# Editing a helical minibinder against a Kitasatospora carrier domain-containing protein

The starting design is a 93-residue minibinder that lays its first two helices against a carrier domain-containing protein from Kitasatospora.

Target sequence: MSTVLEQPLLRGVAAEVAALLAERGERDGGFEPSSRFHDDLGFDSVMLMQLKYRIETRFPELGELSLADMVDGLTDVATLAGHLAELAEEDR

Starting binder: MSAEEELELIYARLVLLYLKLTSKPGKKVSRKFKRRFRRIMRKSEKLLEKFGPKVAFKIVAPEFKEFFKEFDEEFGSSDAEEMFKEIEKELLR

Co-folded model of the target and the binder:
Amino acid sequence: MSTVLEQPLLRGVAAEVAALLAERGERDGGFEPSSRFHDDLGFDSVMLMQLKYRIETRFPELGELSLADMVDGLTDVATLAGHLAELAEEDR
Amino acid sequence: MSAEEELELIYARLVLLYLKLTSKPGKKVSRKFKRRFRRIMRKSEKLLEKFGPKVAFKIVAPEFKEFFKEFDEEFGSSDAEEMFKEIEKELLR
Repeated sequence: MSTVLEQPLLRGVAAEVAALLAERGERDGGFEPSSRFHDDLGFDSVMLMQLKYRIETRFPELGELSLADMVDGLTDVATLAGHLAELAEEDR
Repeated sequence: MSAEEELELIYARLVLLYLKLTSKPGKKVSRKFKRRFRRIMRKSEKLLEKFGPKVAFKIVAPEFKEFFKEFDEEFGSSDAEEMFKEIEKELLR
């Protein structure tokens, strides 16, 4: 039940991650849902903030996110999507 | 860049430090440690609303420093507190 939104969120988060990697010059930066933001994708603090902004813009129903809201999901792409799905269920 | 954006970027750096430290193989990070890090971040967010970013960070910086020091002691590392101090220096310039 709480995972109903996870697939659209995973696709959207992955799209925004791909966009940020492309801006860094990694046009076909292949990654998996299990790819870790720090260890595998090399995110820095600017990219993390840009991802937050992009997620807020793509999914306005989540409202403004704080890093405290996100931190438990920031291990990898799939975990973030699942965590955001849980947050969306709480706001309904 | 607004003051709120500057503070949020610094918290992003702290989050990345936290992720780097907690993702290492063989480390078992308790729920208590995870909750404590999140609690310090939320405290800072509340203080930002009241006092602005410089004062908010001055109040919470000792709590972050203690958190990373305890992390080093718990897991036998030597670099978490040092890496936090580098972030702190950049803030207090």

Every structure and binding outcome here is a computed prediction, with nothing measured. Target residues are always labelled as such; the rest belong to the binder.

Helix 1 sets A12 against target S45 and M49, L16 against target L48 and its neighbours, and V15 against target V71. Helix 2 covers target L67, A68 and V71, while R38 and R42 form salt bridges to target D72 and D69, respectively. Each variant is made from the best design so far, the incumbent.

## Helix 1 near target M49, and the helix 2 rim

Following E8P, A12K, K20E and R42A, the complex shows severely impaired predicted binding. No reliable docked arrangement emerges, so any explanation is inference. Proline can disrupt helix 1, lysine may crowd the spot A12 fills, and alanine cannot replace R42's salt bridge to target D69. The starting design stays.

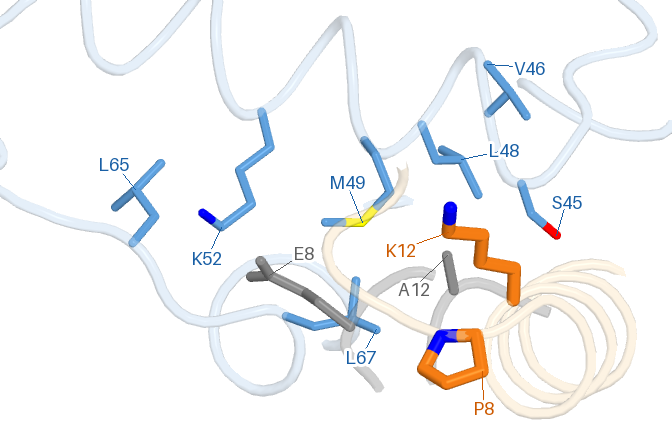
A12K and E8P beside target S45, M49 and L67, with old side chains gray, new ones orange and target residues blue. Here and below, any dashes link polar atoms that lie close in one sampled model; some don't hold up in repeat predictions, and the text doesn't count them.

Predicted binding by the L9M, E45L variant resembles that of the incumbent. Residue 9 moves from target S45 and V46 to target M49, L45 gives up the hydrogen bond to target S66, and R42 slips off target A68. These changes may be minor or may offset each other. Neither edit is kept.

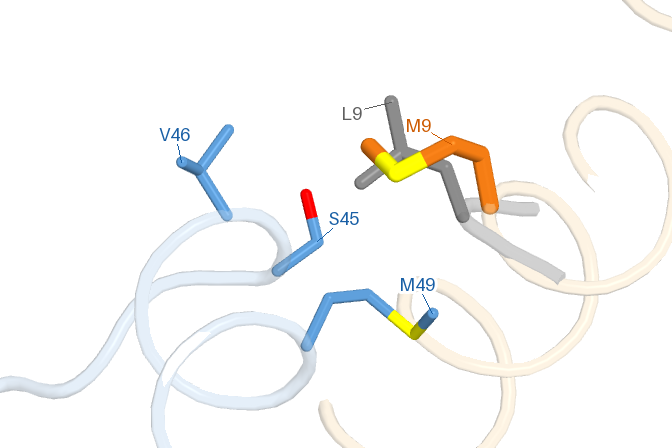
L9M beside target S45, V46 and M49.

The E8D, E45Q variant, built from the incumbent, is predicted to be neither stronger nor weaker. D8 gains a salt bridge to target K52 and a hydrogen bond to the backbone of target L67, while Q45 loses the bond to target S66. Gain and loss plausibly cancel, and the incumbent stays.

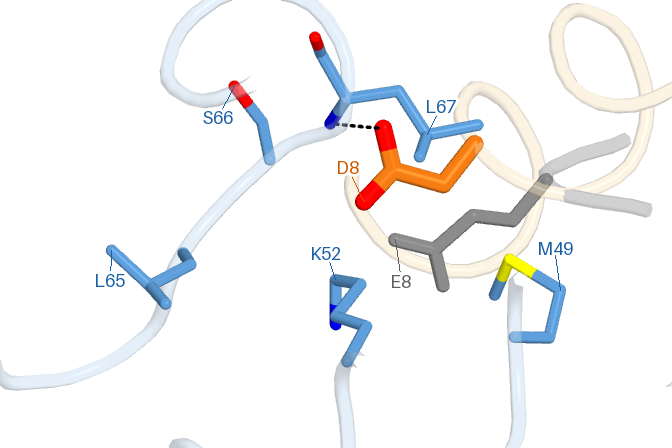
E8D with target M49, K52, S66 and L67.

## The surface around target H38 and V71

Under R13Y and L16Y, modelled binding is worse. Y13 settles against target S45, and Y16 reaches target F43 but leaves target L48. A rigid ring may fit this spot less well than an aliphatic chain, although R13Y could also be responsible. Both are dropped.

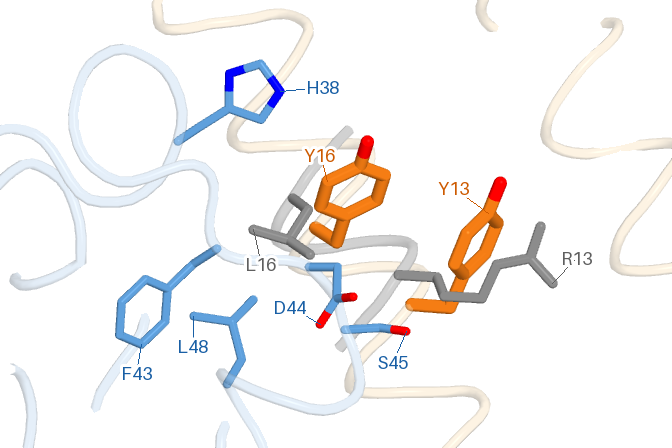
L16Y and R13Y near target H38, F43, S45 and L48.

E8K, L9I, F37M and R38Y versus the incumbent: the predicted advantage goes to the incumbent. Y38 loses both the salt bridge to target D72 and the contact with target V71, which M37 now only grazes. I9 also loosens from target S45 and V46. Poorer hydrophobic coverage and the missing charge pair are likely costs.

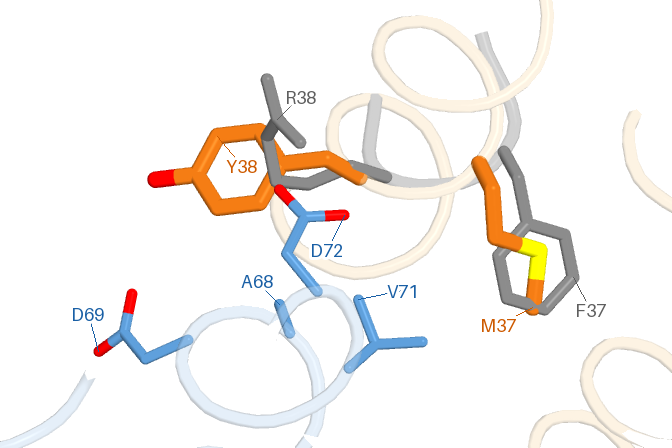
R38Y and F37M facing target A68, D69, V71 and D72.

Following S23E and M41L, the complex shows improved predicted binding, and both edits carry forward. L41 trades target L67 for target V71, and L9 picks up target M49. E23 exchanges a hydrogen bond to target D39 for a backbone hydrogen bond with target R36, though its negative charge now sits near target D39. The leucine's fit or the new bond may outweigh that repulsion; neither is isolated.

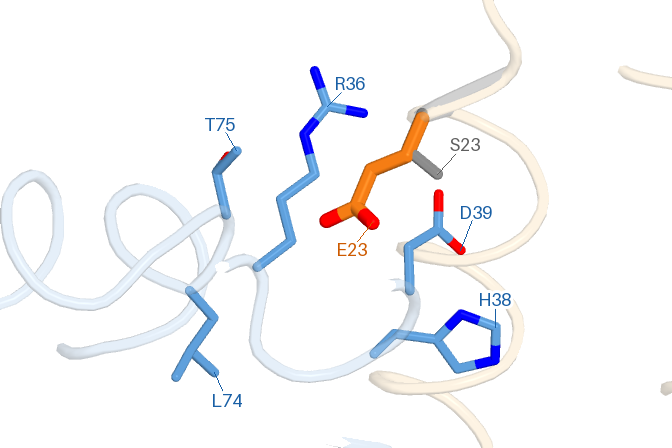
S23E among target R36, H38, D39 and T75.

Predicted binding by the E8N, V15L, R38L, R42K variant trails the new incumbent's by a wide margin, and no trustworthy placement on the target is found. In the incumbent, V15 nestles among target L48, L67 and V71, where leucine may be too large. L38 also cannot pair with target D72. All four edits are discarded.

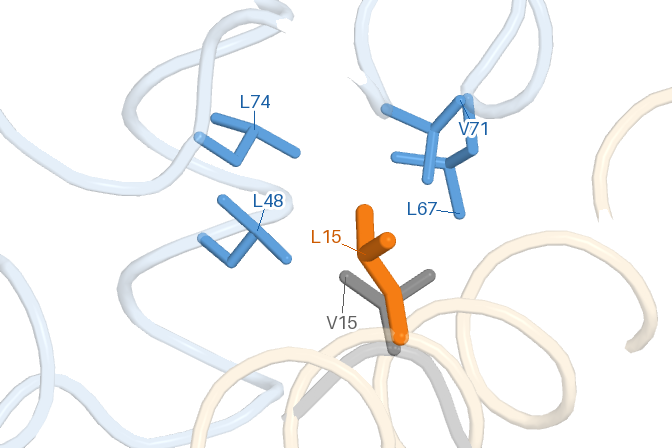
V15L with target L48, L67, V71 and L74.

The L16M, E86R variant is built from the incumbent and is computed to bind about as well. Flexible M16 adds target H38 and F43 while holding target L48, but L9 loses target M49. R86, on helix 4, makes no lasting contact. The wider reach brings no clear net benefit, so the incumbent stands.

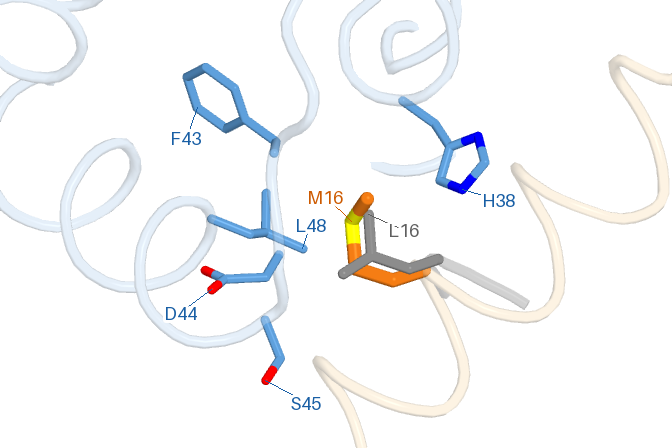
L16M beside target H38, F43, D44 and L48.

## The interface edges and the ends of helix 1

Under R13S, K20N, E23L and E45S, predicted binding is far worse. In the incumbent, E45 hydrogen-bonds to target S66 and the backbone of target L67 and A68, and serine loses all of this. S13 withdraws from target S45, whereas N20 keeps target H38 and L23 keeps the backbone bond while adding target T75. It is tempting to blame E45S, but earlier variants replaced E45 and tied, so the cause may be shared. Nothing is kept.

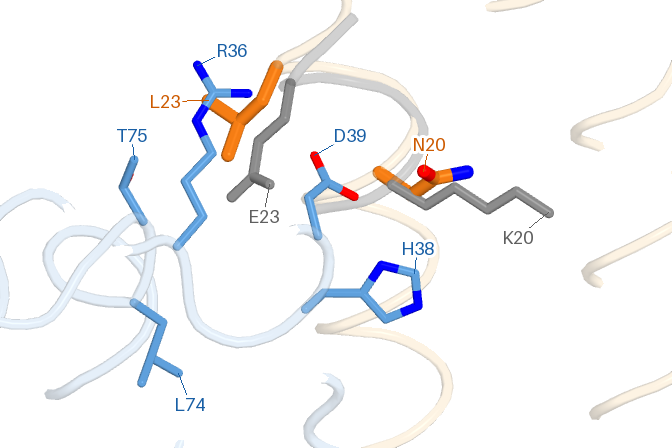
E23L and K20N near target R36, H38, D39 and T75.

E8R, L9F, Y11K and A12V versus the incumbent: a large predicted advantage to the incumbent. R8 finds a salt bridge with target E64, F9 keeps leucine's partners, and residue 11 still only brushes target L67. V12 extends to target L48 and L67 as V15 loses target L48. The branched valine may wedge its neighbour away, though the contacts alone don't explain so large a drop.

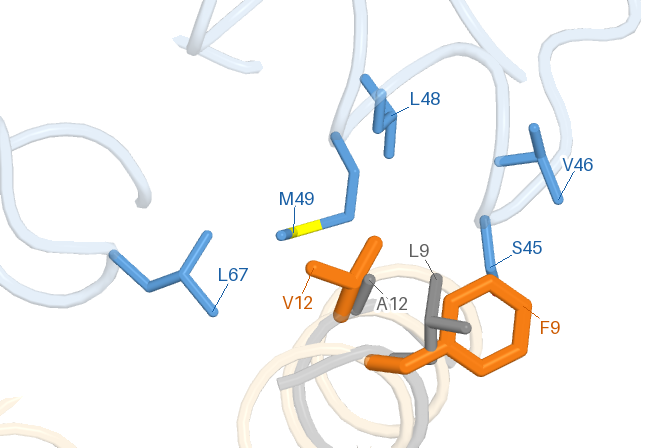
A12V and L9F against target S45, V46, L48 and M49.

Following A3P, E8Q, I10V and K24R, the complex shows improved modelled binding, making this the incumbent. Q8 eases away from target M49, the other edited residues have no persistent target contact, and L41 gains target L67. A subtle reseating is possible, but the contacts offer no clear cause.

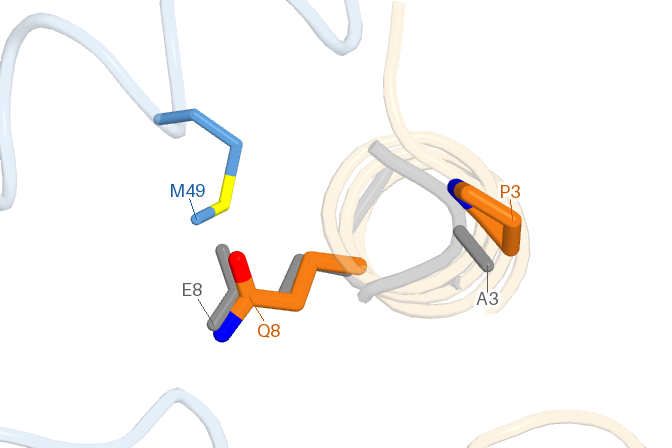
E8Q and A3P, shown with target M49.

## The hydrophobic patch around target L48 and L67, and its borders

Predicted binding by the A12L, R38K variant trails that of the incumbent, which stays. K38 preserves the salt bridge to target D72 but leaves target A68. L12 reaches target L48 and L67, while V15, L16 and K20 lose target L48, S45 and H38, respectively. Despite new contacts at Y11 and E23, this again suggests that bulk at position 12 displaces helix 1.

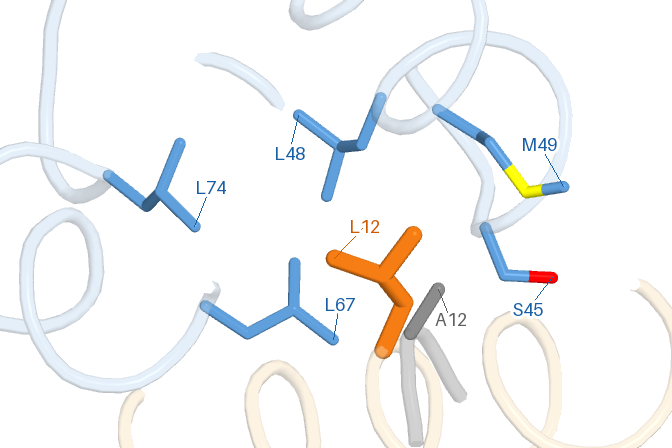
A12L among target S45, L48, M49 and L67.

The L9F, R13Y, R42M, E45D variant, built from the incumbent, is predicted to be the weaker binder and is set aside. The aromatic rings find no new partners. M42 forfeits the salt bridge to target D69, and the shorter D45 holds target S66 but misses the backbone of target L67 and A68. L41 loses target L67 too, so a looser helix 2 is a reasonable reading.

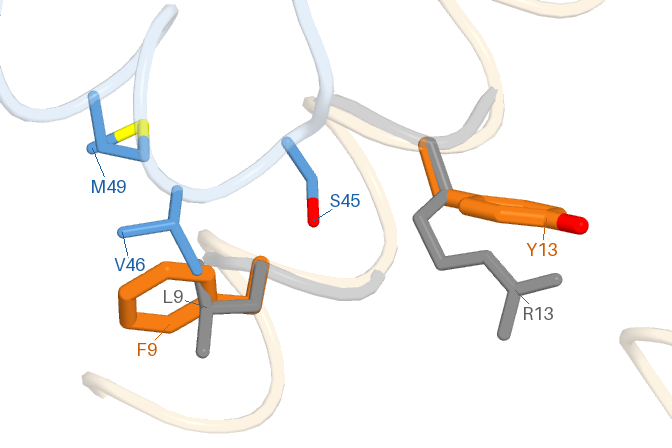
L9F and R13Y beside target S45, V46 and M49.

Under V15A and L41I, computed binding is far worse, and neither edit survives. A15 only skims target L48 and V71, where valine sits firmly, and I41 also lets go of target V71. Together they probably leave this nonpolar patch poorly covered.

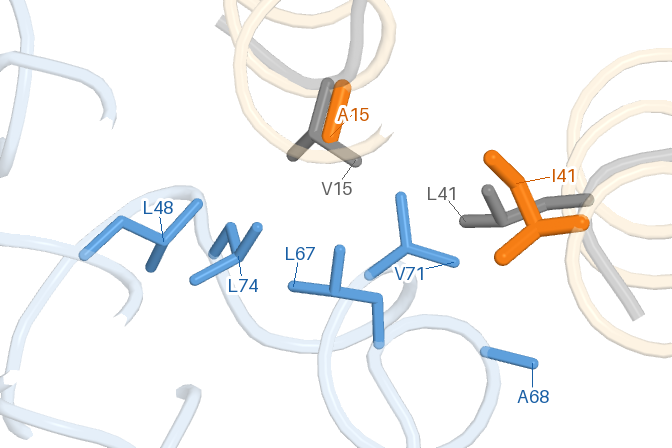
L41I and V15A around target L48, L67, A68 and V71.

L16M and A56S versus the incumbent: the predicted advantage goes to the variant, which takes over. M16 gains target H38 and F43, retains target D44 and L48, and releases target S45. V15 gains target L67 as L9 loses target M49. S56, on helix 3, has no stable target contact. Methionine's flexibility may suit this site, but L16M only tied alongside E86R, so A56S or the edits adopted since may matter.

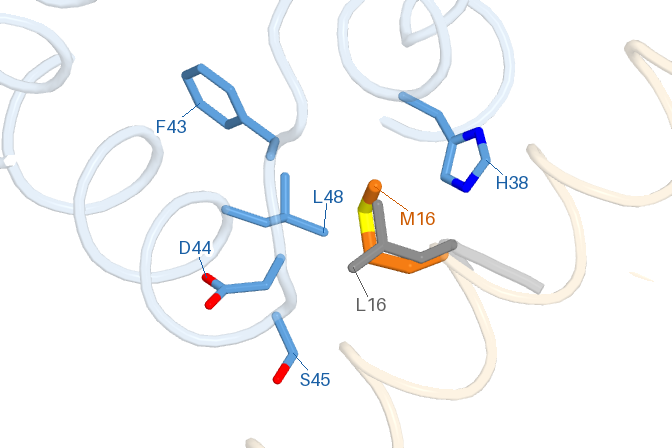
L16M with target H38, F43, D44, S45 and L48.

Predicted binding by the L19I, K58R variant resembles that of the incumbent, so neither edit is adopted. I19 rests against target L74 as leucine does, R58 makes no sustained contact, and L41 loses target L67. Position 19 appears to accept either isomer.

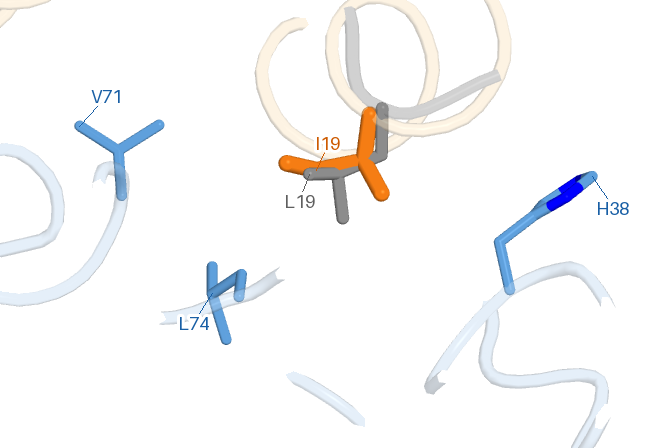
L19I near target H38, V71 and L74.

## The whole interface

The best design carries A3P, E8Q, I10V, L16M, S23E, K24R, M41L and A56S. It is predicted to bind far better than the start, with a confidently modelled interface.

Final binder: MSPEEELQLVYARLVMLYLKLTERPGKKVSRKFKRRFRRILRKSEKLLEKFGPKVSFKIVAPEFKEFFKEFDEEFGSSDAEEMFKEIEKELLR

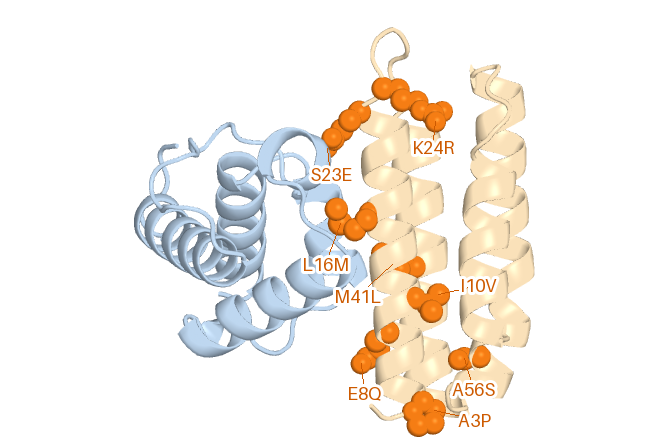
The final complex, with the target pale blue, the binder pale orange and side chains that differ from the start as orange spheres.

Since edits always come in groups, preferences at single positions are inferences. The predictions favor closely sized nonpolar side chains over target L48, M49, L67 and V71: a small alanine at 12, valine at 15, methionine or leucine at 16, and leucine at 41. Y18 and F37 help cover target V71, and leucine or isoleucine at 19 meets target L74.

Along the rim, they favor arginines at 38 and 42 opposite target D72 and D69. Glutamate at 45 reaches target S66 and the adjoining backbone, although the evidence that it is needed is mixed.

They disfavor variants that enlarge residue 12, resize residue 15, put aromatic rings at 9, 13 or 16, or replace either rim arginine. Above all, the predictions favor keeping target L48 and V71 covered, even when a bulkier side chain offers extra contacts nearby.